# A minibinder against a helix-and-loop surface of excisionase

The surface of excisionase covered by this binder consisted of a short loop and the helices around it, with aromatic and aliphatic side chains lying beside acidic ones. The binder was a helical protein of 89 residues.

Target sequence: MATLKTEHDFDLTRNWYRKSVFLDELWHGMTVATLNSYIRQMKDSPYAFGIKGTHGNVFIHSEVFVAWFDYKIANQYVAKMA

Starting binder sequence: SRRRERFLARIGRAARRARSEAEIDALAARVFAEAPRYYSDFDRFLVALRGYLYFSPENKAAISEGDPDIVRKFARLLAALDELKEAAQ

In silico complex, binder last:
Amino acid sequence: MATLKTEHDFDLTRNWYRKSVFLDELWHGMTVATLNSYIRQMKDSPYAFGIKGTHGNVFIHSEVFVAWFDYKIANQYVAKMA
Amino acid sequence: SRRRERFLARIGRAARRARSEAEIDALAARVFAEAPRYYSDFDRFLVALRGYLYFSPENKAAISEGDPDIVRKFARLLAALDELKEAAQ
Repeated sequence: MATLKTEHDFDLTRNWYRKSVFLDELWHGMTVATLNSYIRQMKDSPYAFGIKGTHGNVFIHSEVFVAWFDYKIANQYVAKMA
Repeated sequence: SRRRERFLARIGRAARRARSEAEIDALAARVFAEAPRYYSDFDRFLVALRGYLYFSPENKAAISEGDPDIVRKFARLLAALDELKEAAQ
């Protein structure tokens, strides 16, 4: 897809955050429950490469998360318009 | 910080009040010029703005009881800011 970003569109050597830091420093209004739901959805998406780690040690790539989030909002918006 | 919160709140109010895509694009240009006064890292500003626009209590209330196109306006604003950032690189 022309609008789908891939690993080559990101600097994967930086911008990885633990969940607590991600919420405290970047996504201030989001709850941990919401973030956990988004991590699961993101893992089932073409943006799964933005999540790494296992069980209680999960890291999120902040820029990949933004790209996934924008894609999610656009799809929800387009579906309502159709 | 309180200064950043007020800045994000001004952006949210202006976006909700905008009546056209042209007004959103004009807002994006003003925000792009002003943001360095508040954030040294523009990418972190864009994440903070997303969190404010979609998760703050006042915007959640406005979405449910306000203009049905508020999400469209927020998405347009964020896309315009992304375009300005890319053009500046």

All structures and outcomes described here were computed rather than measured. Each round applied one or more swaps to the best design so far, called the reference.

## Helix 3 and the target's loop

Round 1 made the swap R44M in the binder's helix 3, where the arginine lay against target L26. With this swap, binding was expected to decrease relative to the reference. The variant could not be placed reliably on the target. Methionine keeps a long, flexible chain, so the loss of arginine's charged, hydrogen-bonding tip may have been responsible.

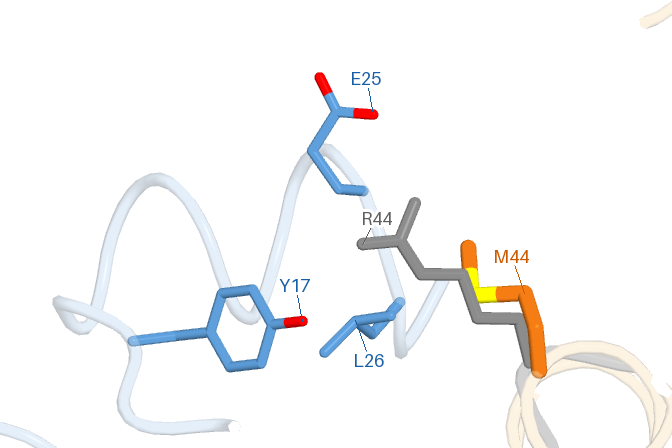
R44M is shown near target Y17, E25 and L26, with the old side chain gray, the new one orange and target residues blue. In every panel, a dashed line is a polar contact in that particular model; the text follows the consensus of the predictions, so the two can differ.

Round 2 combined R50F and F55Y. Binder R50 rested on target W27 and V66 and formed a salt bridge with D70, while binder F55 sat among target W27, G29, M30, Y38 and F69. The predicted effect on binding was strongly detrimental. No dependable complex emerged, and either the lost charge pair or the added hydroxyl could have contributed.

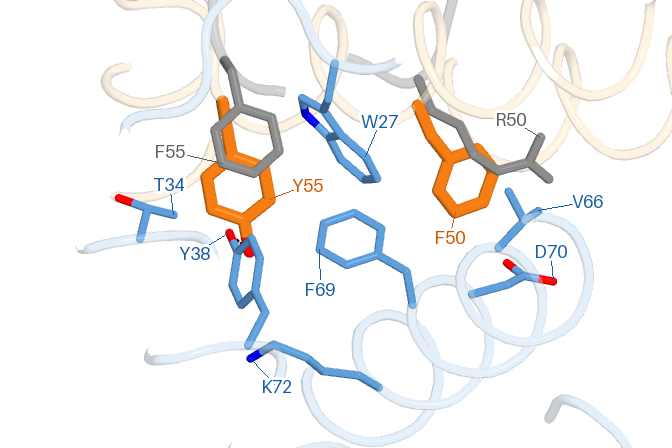
R50F and F55Y are shown with target W27, Y38, V66, F69 and D70.

Round 3 paired R50L with G51F, replacing the same arginine and a glycine that only grazed target W27. The prediction was for greatly weakened binding, with no settled position on the target. Leucine cannot form a salt bridge, and a phenyl ring may not fit where glycine sat, but these explanations could not be separated.

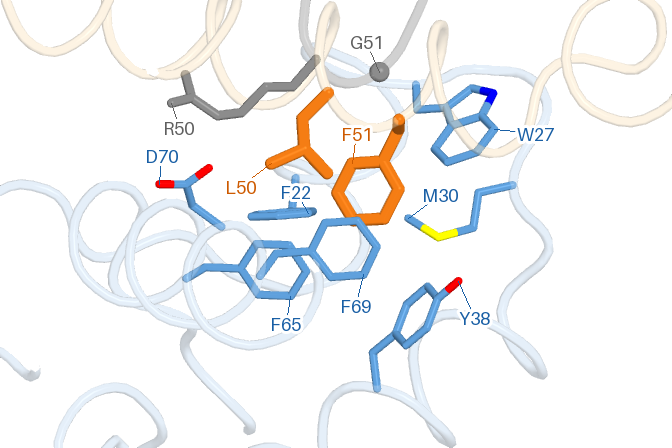
R50L and G51F are shown with target F22, W27, M30, F69 and D70.

Round 4 introduced V47F and F55W. Binder V47 touched target L26 and W27, and binder F55 lay between the target's loop and its Y38 and F69. In the model, the pair seemed to diminish affinity sharply. The binding geometry became uncertain, perhaps because one or both larger side chains held the helix away from the surface.

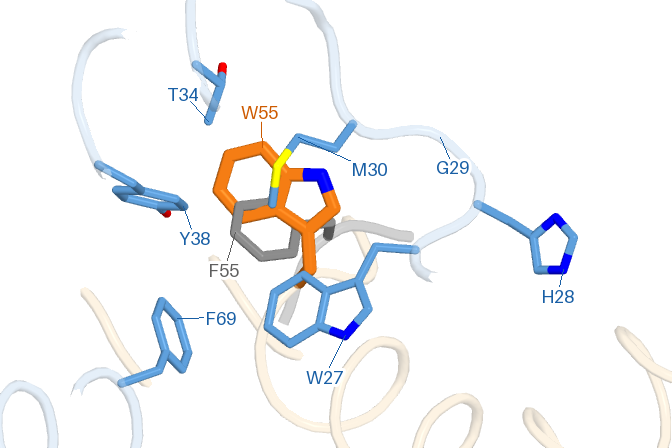
F55W is shown among target W27, G29, M30, Y38 and F69.

Round 5, still working from the starting design, tried A48I at an alanine that scarcely reached target L26. The swap was predicted to make a far better binder, and this variant became the reference. I48 packed against target L26, suggesting that its larger, branched side chain covered nonpolar surface that a methyl group had left open.

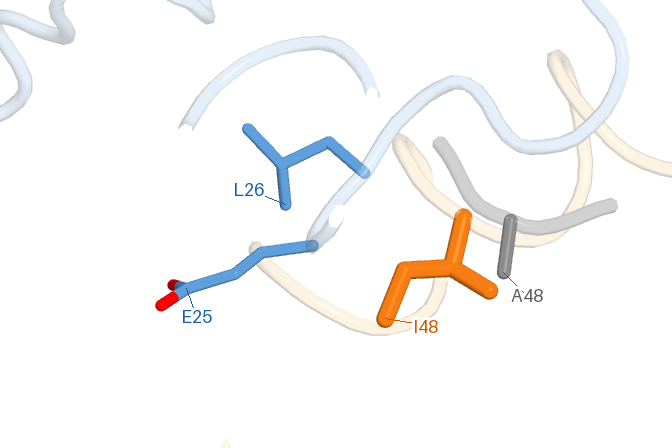
A48I is shown beside target E25 and L26.

## The aromatic contacts and the approach to helix 5

Round 6 combined Y54F and D67G. Binder Y54 lay against target F69 and I73, whereas D67, in a binder loop, had no lasting contact with the target. Following these swaps, predicted binding was enhanced, and both joined I48 in the reference.

F54 kept the tyrosine's partners and G67 still made no steady contact, but neighboring binder P68 now rested on target Y77. Removing the hydroxyl may have suited a nonpolar patch, or glycine may have let the loop settle differently. Neither swap was tested alone.

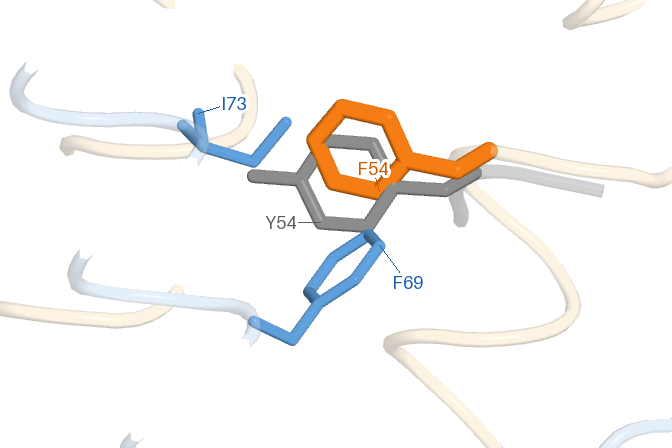
Y54F is shown against target F69 and I73.

Round 7 made G51K, at the glycine that lightly brushed target W27. Binding was expected to fall steeply relative to the reference, and no reliable arrangement of the complex was found. A lack of room beside W27 would explain this and would also fit the earlier variant containing G51F.

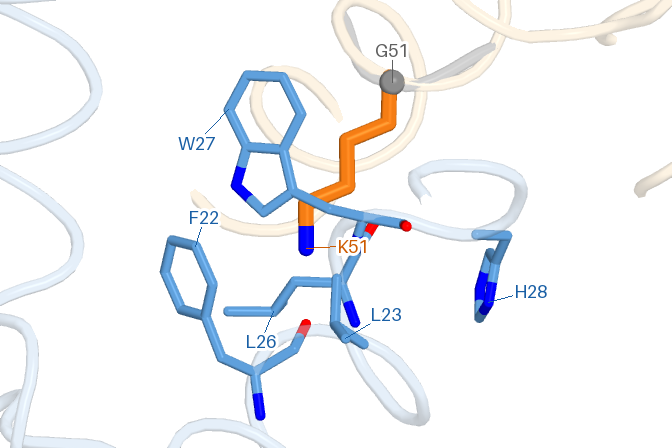
G51K is laid onto the earlier design's pose, near target F22, L26, W27 and H28.

Round 8 tested D69L in binder helix 5, where the aspartate had no regular partner on the target. The computed effect on binding was about neutral, so the reference kept D69. Leucine found no partner either, which probably explains why the change in chemistry mattered so little.

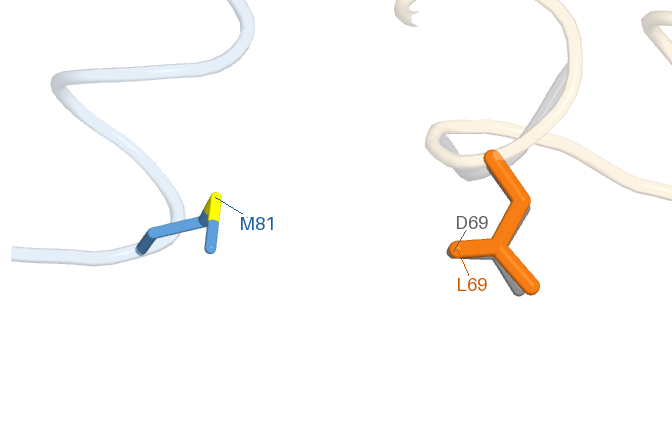
D69L is shown with target M81.

Round 9 joined D69Y, at that same position, to V71F, whose valine touched target Y77. Binding was predicted to be much weaker than in the reference. Binder Y69 made no steady contact, binder F71 reached target I73, Q76 and Y77, and binder R72 also came to lie on Y77. These added contacts did not explain the decline, a reminder that touching more of a target need not mean fitting it better.

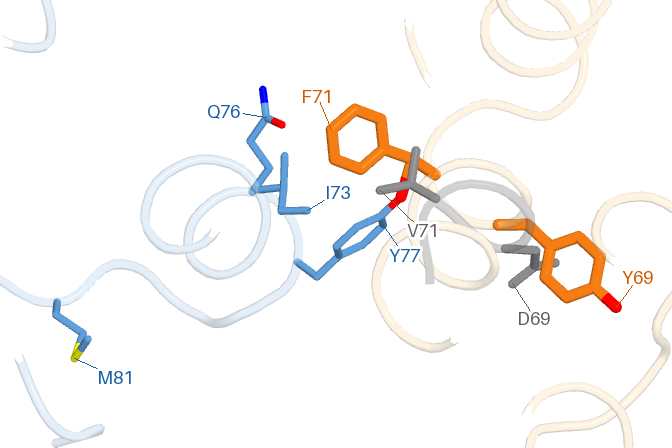
V71F and D69Y are shown with target I73, Q76, Y77 and M81.

## The nonpolar patch and its polar margins

Round 10 combined I48R and F55Y. Binder I48 covered target L26, and binder F55 nestled among target W27, G29, M30, T34, Y38 and F69. Together the swaps appeared to diminish modelled affinity greatly.

R48 touched target L26 and H28 and hydrogen-bonded to the backbone of E25. Y55 gained a hydrogen bond to target Y38 but lost contact with F69. The new bonds may not have repaid the cost of drawing polar groups out of water at one or both sites.

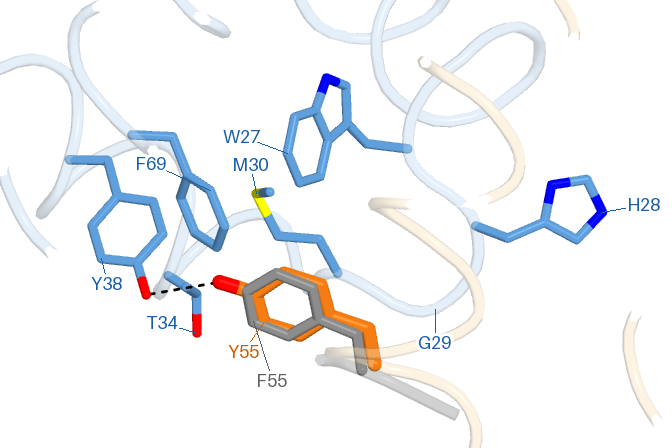
F55Y is shown among target W27, M30, T34, Y38 and F69.

Round 11 tried D69E, lengthening a binder side chain that had no steady hold on the target. The swap was predicted to leave the binder essentially unchanged, and it was not kept. Glutamate made no lasting contact either, consistent with the tolerance seen for leucine.

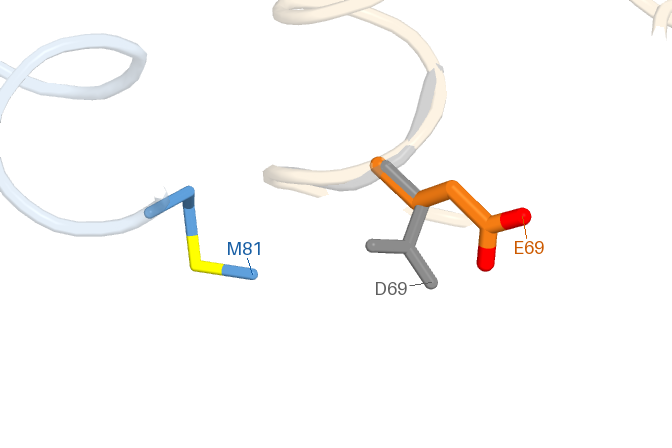
D69E is shown with target M81.

Round 12 paired R44K with R50F. In the reference, binder R44 lay on target L26 and held E25 through both a salt bridge and a hydrogen bond to its backbone. Binder R50 still touched target W27 and V66 and paired with D70. After these swaps, predicted binding was severely reduced, and the binder's placement was unresolved. Phenylalanine cannot pair with D70, and lysine may not reproduce arginine's hydrogen bonding, so either could have mattered.

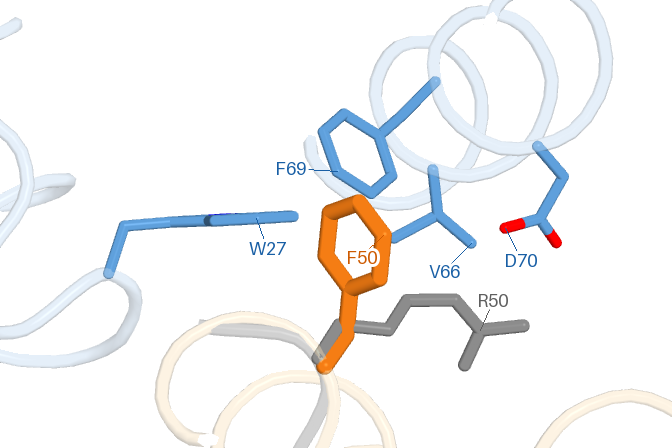
R50F is laid onto the earlier design's pose, with target W27, V66, F69 and D70.

Round 13 made D69N and R72W, at helix 5 positions that lacked stable target contacts in the reference. Binding of this variant was expected to decrease. Binder W72 packed against target Y77, while N69 gained no partner, so the contacts offered no clear reason for the loss.

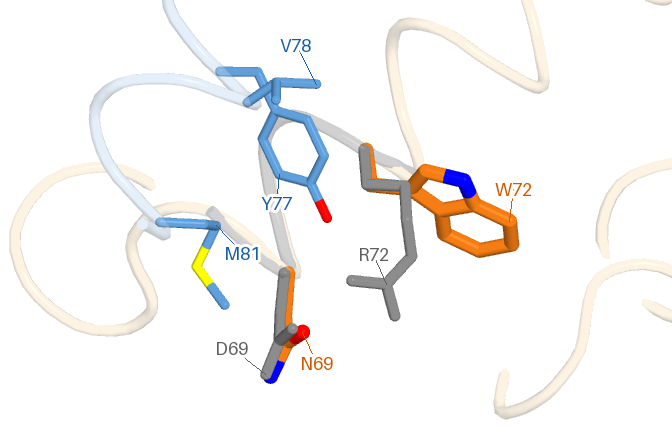
R72W and D69N are shown with target Y77, V78 and M81.

Round 14 combined V47K with D69N. Binder V47 sat against target L26, W27 and V66, whereas D69 had no consistent contact. The predicted effect was highly detrimental, and no trustworthy pose was obtained. A charged lysine among nonpolar groups was a plausible cause, although it was not tested apart from D69N.

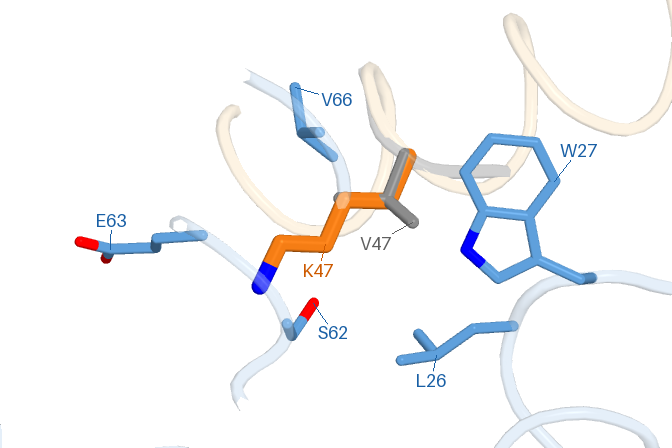
V47K is laid onto the earlier design's pose, near target L26, W27, E63 and V66.

Round 15 introduced I48E, at the isoleucine on target L26, and N59D, at a helix 4 position with no steady target contact. The prediction was for markedly weakened binding. E48 touched target H28 instead of L26, and D59 remained unengaged. Binder R44 also lost its salt bridge to target E25, and binder V47 its contact with V66. An extra negative charge near E25 may have disturbed this end of the interface, though N59D could have contributed.

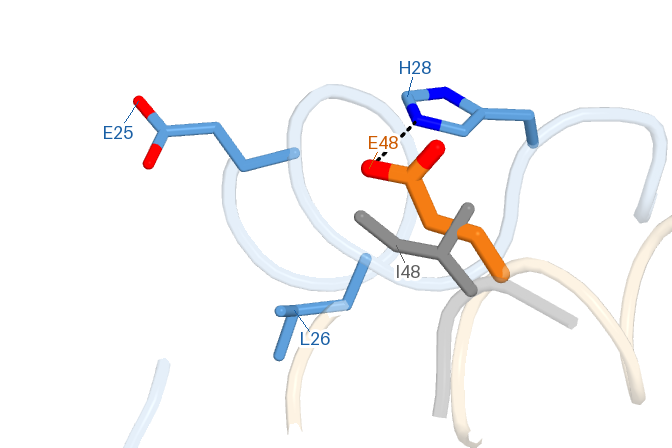
I48E is shown with target E25, L26 and H28.

Round 16 paired V47A with F54M. The valine contacted target L26, W27 and V66, and the phenylalanine contacted target F69 and I73. Against the reference, the swaps were predicted to yield a far poorer binder, with no well-defined docking position. Alanine may have left a gap, and flexible methionine may have been a poor substitute for a flat ring.

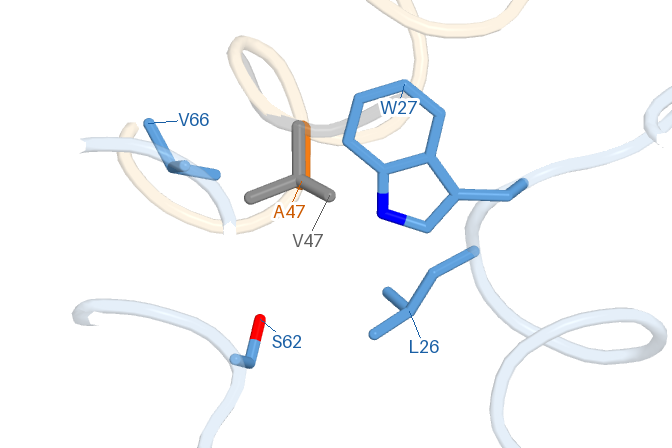
V47A is laid onto the earlier design's pose, with target L26, W27, S62 and V66.

## The interface as a whole

The best design was the reference from round 6, carrying A48I, Y54F and D67G. It was predicted to bind far better than the start, and its interface was modelled with confidence.

Final binder sequence: SRRRERFLARIGRAARRARSEAEIDALAARVFAEAPRYYSDFDRFLVILRGYLFFSPENKAAISEGGPDIVRKFARLLAALDELKEAAQ

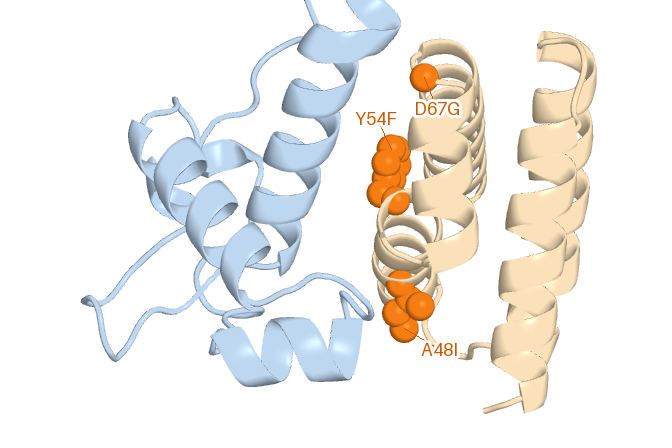
The final complex is shown with the target pale blue, the binder pale orange and the side chains that differ from the start as orange spheres.

The predictions favored a nonpolar face on binder helix 3. Its aliphatic side chains were V47, against target L26, W27 and V66, and I48 on L26, the only swap to improve the prediction on its own. Its aromatic ones were F54, on target F69 and I73, and F55, between the target's loop and Y38 and F69. Binder arginines 44 and 50 combined packing with salt bridges to target E25 and D70, respectively. Beyond the loop glycine at 67, binder P68 and V71 covered target Y77, while binder position 69 accepted leucine or glutamate without benefit.

The predictions argued against a long side chain in place of binder G51 and against methionine at 44. On the less direct evidence of paired swaps, they also disfavored charge at 47 or 48, resizing V47, replacing R50, methionine at 54, tyrosine or tryptophan at 55, and bulky rings at 71 or 72.